A protein surface that mixes carboxylates with small nonpolar side chains poses an awkward problem for a binder, which must cover the hydrocarbon without leaving a charge stripped of water and unpaired. The bacterial phosphocarrier protein NPr presented such a surface, formed by helices and their adjoining loops, to the nanobody followed here. Every structure and outcome described comes from computational prediction, and none from measurement.

The target sequence was: MSESVTRHFEIVNEKGLHARASAKFVEVVEAFDASAEVSRDGMSTGGDSIMGLLMLAAGKGSSIEVETSGPDAVALADALEKLVADRFGEDM

The starting nanobody was: EVQLVESGGGLVQPGGSLRLSCAASGFLFEYFQMSWVRQAPGKGLEWVSYIRGYDGTTNYADSVKGRFTISRDNSKNTLYLQMNSLRAEDTASYYCARVNGYRKRFDVWGQGTLVTVSS

Predicted starting complex, target first:
Amino acid sequence: MSESVTRHFEIVNEKGLHARASAKFVEVVEAFDASAEVSRDGMSTGGDSIMGLLMLAAGKGSSIEVETSGPDAVALADALEKLVADRFGEDM
Amino acid sequence: EVQLVESGGGLVQPGGSLRLSCAASGFLFEYFQMSWVRQAPGKGLEWVSYIRGYDGTTNYADSVKGRFTISRDNSKNTLYLQMNSLRAEDTASYYCARVNGYRKRFDVWGQGTLVTVSS
Repeated sequence: MSESVTRHFEIVNEKGLHARASAKFVEVVEAFDASAEVSRDGMSTGGDSIMGLLMLAAGKGSSIEVETSGPDAVALADALEKLVADRFGEDM
Repeated sequence: EVQLVESGGGLVQPGGSLRLSCAASGFLFEYFQMSWVRQAPGKGLEWVSYIRGYDGTTNYADSVKGRFTISRDNSKNTLYLQMNSLRAEDTASYYCARVNGYRKRFDVWGQGTLVTVSS
């Protein structure tokens, strides 16, 4: 059964959801047969949009809400959670 | 930038074995499903096998089941195809391809490596 999954991620890297982090987020979204909707403070964007993610202005310590849907919804949610928790592969 | 580079092709006798490698760079390899696709001389593309990044699930075309094994090493960003019990009909250029799961297509291709199976 295909379902949607909603999770909240805390931004933990120093630069937050900046250009390079947003590009990695989109790259991970594109690896899966699923889509993501990302929200912060009443603003939302598709997880396939680098510019949309940048406009959320999600800095360190802020929270984003991510809803994934489609056949790979759970796998994508897990992958994005890991990416964010791993500071988008950044040292800080 | 994003690259896939195949190697390991060559000339082999029927019944022989070869192992193909595909070195990936410039992207988050571990998340992507990867495929091998081949093209026999004068023919169209034939999908051979895939392996998912997420859970490592594999699948094969009927023509190669039991003879070919796809695998990956995410720590080395490398995809493999072990080809055993090779036949003349396996003669083809073998391409490594990245699957874009979101767009449901192959969005990055290697240059291919030629496998010739001949007595």

Residues are numbered sequentially along each chain, without an antibody numbering scheme. At the outset, the nanobody's CDR1 lay against the NPr helix bearing Glu27 and Ala31, CDR2 reached toward Asp72 and Ala75, and CDR3 ran alongside NPr Glu30 and the loop beyond it. Each design carried one substitution and was compared with the parent, the best design up to that point, which it replaced only if it scored higher.

With Y54L in CDR2, the modelled interaction became stronger. The tyrosine had rested on NPr Phe32 and Ala75, whereas the leucine settled against Ala79, and the binder's Tyr31 lost its contact with NPr Phe32. A compact aliphatic side chain may have fitted this alanine-lined helical surface better than a long phenol. This design became the parent.

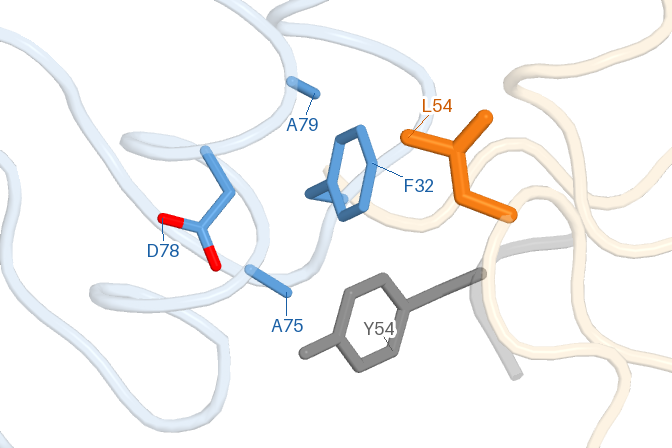
Y54L beside NPr Phe32, Ala75, Asp78 and Ala79, with the old side chain gray, the new one orange and the target's residues blue. The close-ups each come from a single predicted structure, whose polar contacts are dashed; a bond that most other predictions lack is treated as absent in the text.

The neighbouring substitution G53P scored about level with the parent. Glycine had made no persistent contact, and proline brought its ring against NPr Phe32, while the binder's Tyr102 ceased to lie against Asp48. The loop evidently tolerated a rigid residue, but the added contact brought no net benefit, and glycine stayed.

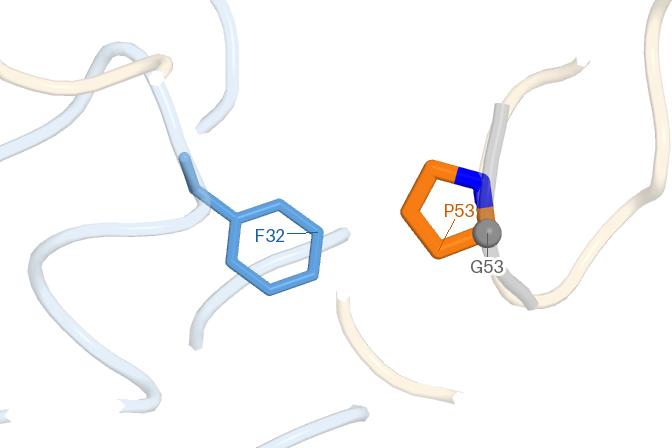
G53P and NPr Phe32.

Predicted binding was far weaker after K104L in CDR3. Lysine had formed a salt bridge with NPr Asp33, and leucine could offer that carboxylate only hydrocarbon. The bridge from the binder's Arg103 to NPr Glu30 disappeared too, so the penalty probably reflected lost charge pairing along this part of the loop.

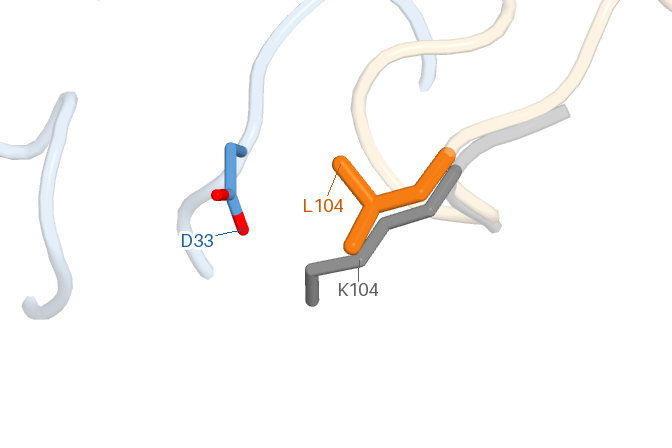
K104L and NPr Asp33.

N100D, also in CDR3, scored far below the parent. Asparagine and aspartate each only grazed NPr Glu30, and the binder's Tyr102 again lost its close contact with Asp48, as it had without penalty in G53P. The contacts therefore explained little. Since the two side chains are nearly identical in shape, repulsion between the new negative charge and the glutamate was a plausible cause.

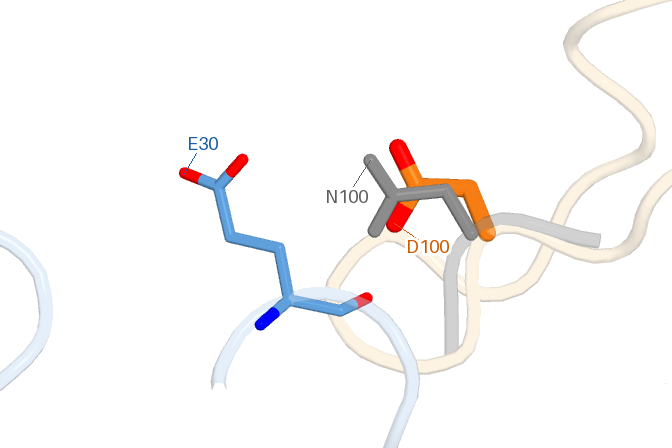
N100D and NPr Glu30.

In CDR1, Y31M left the nanobody much less likely to bind, by the model. Methionine reached NPr Val28 and Ala79, just as tyrosine had, although the binder's Leu28 came away from Lys24. Nonpolar character alone was apparently insufficient: a flexible thioether may have filled the space between the helices less well than a flat, rigid ring.

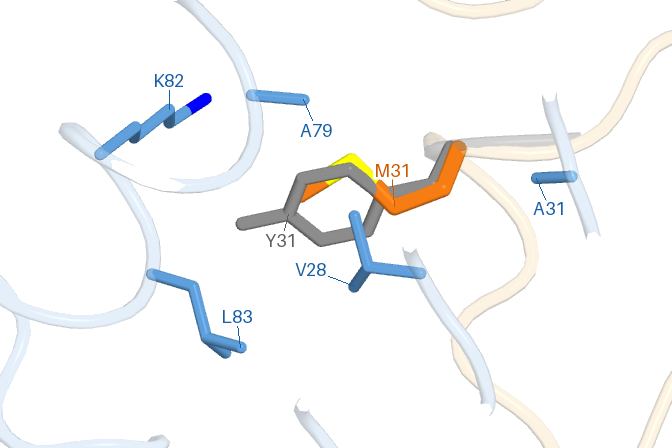
Y31M among NPr Val28, Ala31, Ala79, Lys82 and Leu83.

The modelled interaction weakened with G101E in CDR3. The backbone hydrogen bond to NPr Glu30 survived, and the new side chain added contacts with NPr Ala31, Phe32 and Asp33. Those contacts came with a carboxylate placed near acidic residues, which probably cost more than they returned. The loss of glycine's conformational freedom may also have mattered.

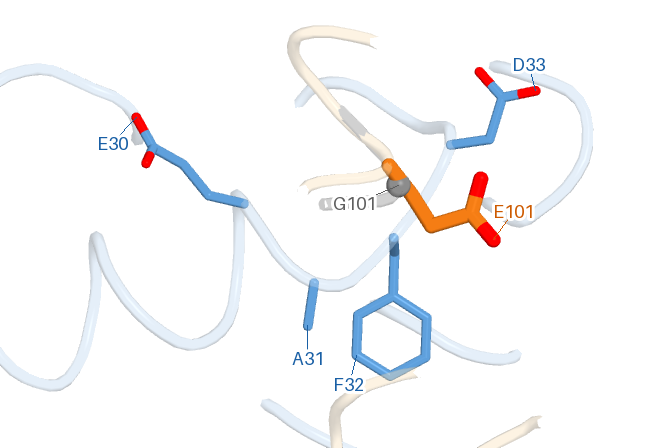
G101E beside NPr Glu30, Ala31, Phe32 and Asp33.

Y102R, next along the loop, left predicted binding essentially unchanged. Tyrosine had hydrogen-bonded to NPr Asp48, and arginine formed salt bridges with both Asp48 and NPr Glu30. Either residue made the same main-chain hydrogen bonds to NPr Glu30 and Phe32, suggesting that the backbone did much of the work here. The parent kept its tyrosine.

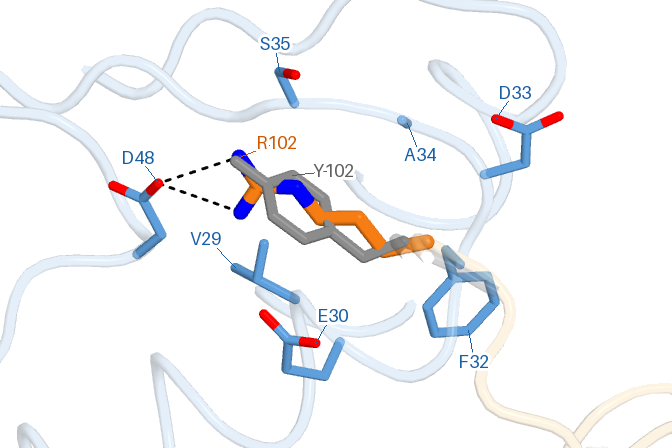
Y102R with NPr Glu30, Phe32, Ser35 and Asp48.

The Y31R design scored far below the parent. Tyrosine had lain against NPr Val28 and Ala79, but with arginine the model found no reliable placement for the nanobody, so no new contacts could be assigned. Burying a guanidinium group in that nonpolar patch would be expected to carry a heavy desolvation cost.

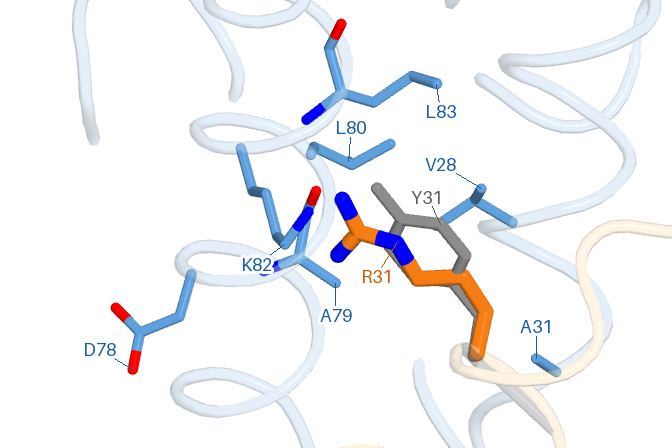
Y31R laid onto the parent's pose, among NPr Val28, Ala31, Ala79, Lys82 and Leu83.

F32V in CDR1 made binding less likely, by the model. The binder's phenylalanine had spanned NPr Glu27 and Ala31, while valine reached only the alanine. The short, branched side chain presumably left too much of the helix face uncovered.

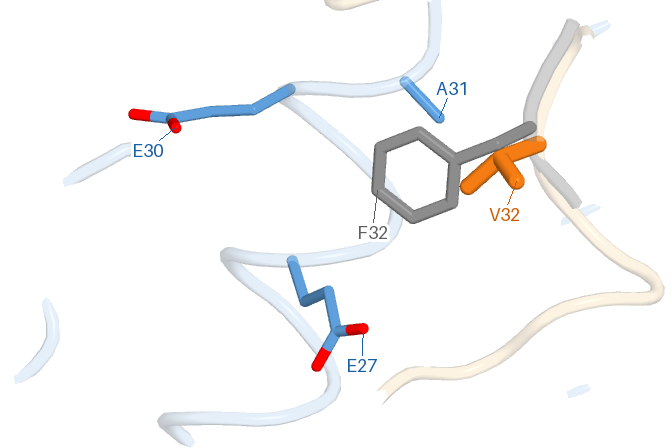
F32V against NPr Glu27, Glu30 and Ala31.

With K104Y, the modelled interaction became much weaker. Tyrosine lay against NPr Asp33 and hydrogen-bonded to it, but the lysine's salt bridge was gone. Since both a nonpolar replacement and a neutral hydrogen-bond donor had fared badly, the positive charge seemed to be what this position needed.

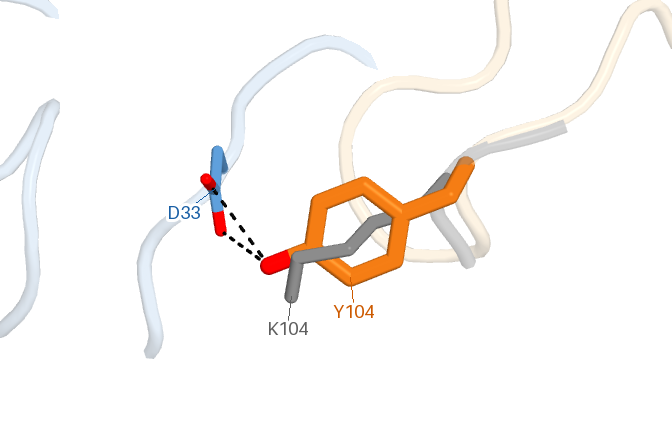
K104Y and NPr Asp33.

Predicted binding was stronger with F32W. Tryptophan preserved phenylalanine's contacts with NPr Glu27 and Ala31, extended to NPr Glu30, and hydrogen-bonded to Glu27. Next door, the binder's Tyr31 gained a hydrogen bond to the backbone of Leu83. An indole combines a broad nonpolar face with an NH donor, which seemed well matched to an alanine flanked by glutamates, and the result with valine likewise argued for size. This design, carrying Y54L and F32W, became the parent.

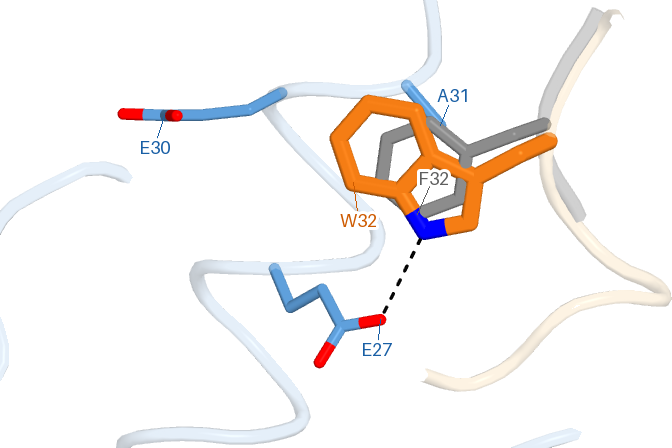
F32W against NPr Glu27, Glu30 and Ala31.

L28H in CDR1 scored far below the new parent. Histidine kept the backbone hydrogen bond to NPr Glu27 and added another hydrogen bond to that residue, but gave up leucine's contact with Lys24. Elsewhere, the binder's Tyr31 and Leu54 came against NPr Phe32, Tyr31 lost its hold on Leu83, and the salt bridge from the binder's Glu30 to Lys82 broke. The polar ring appeared to have shifted CDR1 at a cost well beyond any local gain.

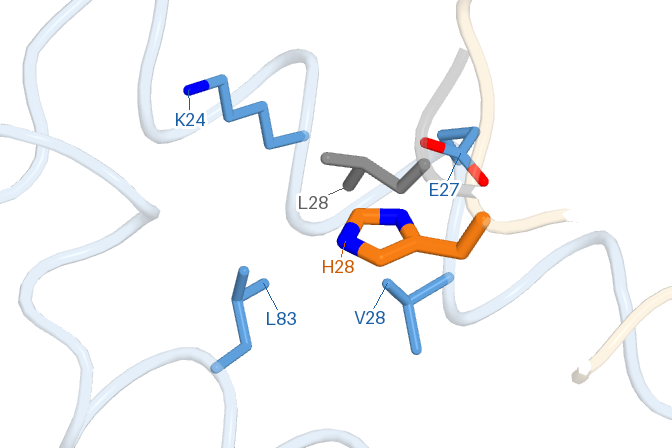
L28H near NPr Lys24, Glu27, Val28 and Leu83.

Y102K made little difference to the modelled interaction. Lysine lacked tyrosine's contacts with NPr Ser35 and Asp48, including the hydrogen bond to the latter, yet the main-chain bonds to NPr Glu30 and Phe32 held. The binder's Gly101 also gained a backbone bond to Ala31. The phenol thus looked dispensable, though there was no gain to carry forward.

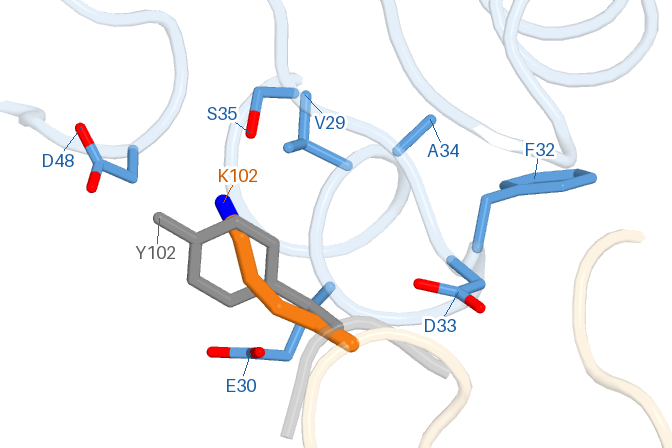
Y102K with NPr Glu30, Phe32, Ser35 and Asp48.

Y102R, now in the parent containing Trp32, again scored about level. Arginine exchanged the hydrogen bond to NPr Asp48 for a salt bridge, lost Ser35 and kept the main-chain bonds. The binder's Gly101 gained a backbone bond to Ala31, while its Asn100 no longer rested on NPr Glu30. A salt bridge here may have repaid little more than the cost of desolvating its partners, and tyrosine remained.

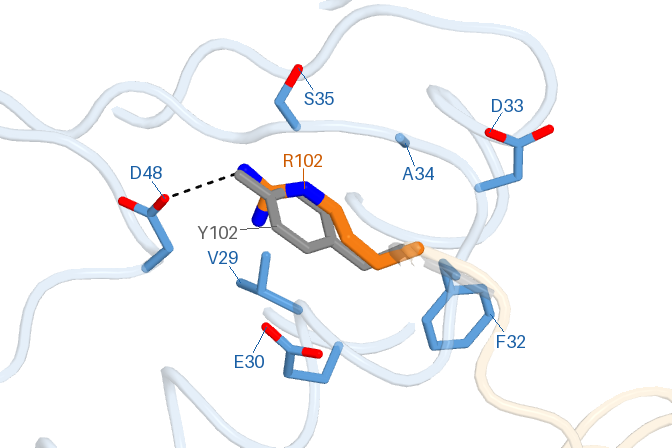
Y102R in the Trp32 parent, with NPr Glu30, Phe32, Ser35 and Asp48.

After Y31Q, predicted binding was far weaker. Tyrosine had nestled among NPr Val28, Ala79, Lys82 and Leu83, hydrogen-bonding to the backbone of Leu83, whereas glutamine only brushed Val28, Ala31, Phe32 and Ala79 of the target. The binder's Leu28 also lost Lys24, its Trp32 lost the hydrogen bond to Glu27, and its Leu54 lost Lys82. Together with methionine and arginine, this suggested that the aromatic ring anchored its neighbours as well as itself.

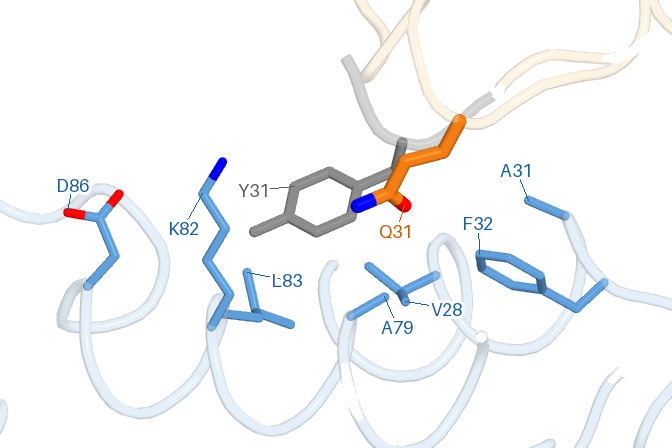
Y31Q among NPr Val28, Ala31, Phe32, Ala79, Lys82 and Leu83.

L54Y, which restored the starting residue, scored below the parent. Leucine had lain against NPr Ala79 and Lys82. Tyrosine spread over NPr Phe32, Ala75, Asp78 and Ala79 and hydrogen-bonded to Asp78, but the binder's Tyr31 lost both its contact and its hydrogen bond with Leu83. The smaller leucine may have let Tyr31 seat more fully, and it was favored whether binder position 32 held phenylalanine or tryptophan.

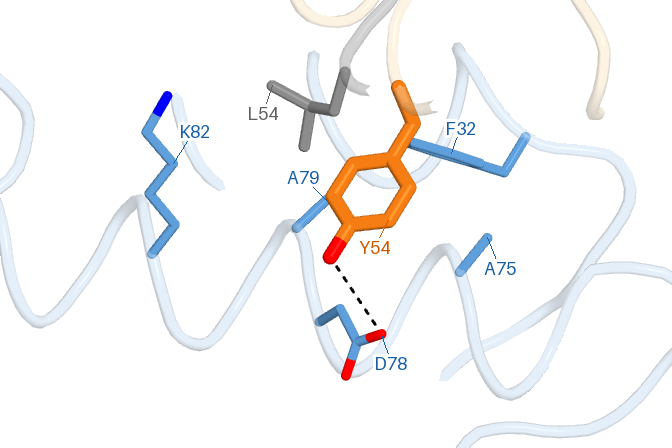
L54Y beside NPr Phe32, Ala75, Asp78, Ala79 and Lys82.

The best design overall carried Y54L and F32W. It scored far above the starting nanobody, and its interface was predicted with confidence.

Its sequence was: EVQLVESGGGLVQPGGSLRLSCAASGFLFEYWQMSWVRQAPGKGLEWVSYIRGLDGTTNYADSVKGRFTISRDNSKNTLYLQMNSLRAEDTASYYCARVNGYRKRFDVWGQGTLVTVSS

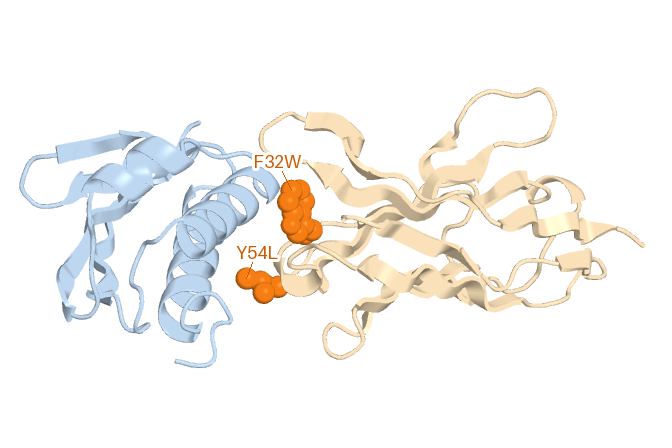
The final complex, with NPr pale blue, the nanobody pale orange and the side chains changed by Y54L and F32W as orange spheres.

Against NPr, the predictions favored a close-fitting nonpolar and aromatic centre with positive charge beside it. On the helices, that meant tyrosine at binder position 31, between Val28, Ala79 and Leu83; a large aromatic residue, preferably tryptophan, at 32, over Glu27 and Ala31; and leucines at 28 and 54. In CDR3 they favored lysine at 104 opposite Asp33, and retention of the backbone hydrogen bonds from positions 101 and 102, with tyrosine, arginine or lysine serving about equally at 102. The salt bridges from the binder's Glu30, Arg52 and Arg103 to NPr Lys82, Asp72 and Glu30, respectively, were present in the final model but were never tested by substitution.

The predictions disfavored acidic residues at binder positions 100 and 101, neutral ones at 104, flexible side chains in place of Tyr31, a small residue at 32 and histidine at 28. Added contacts were a poor guide on their own, particularly when they came with an unsuitable charge or a loosening of Tyr31.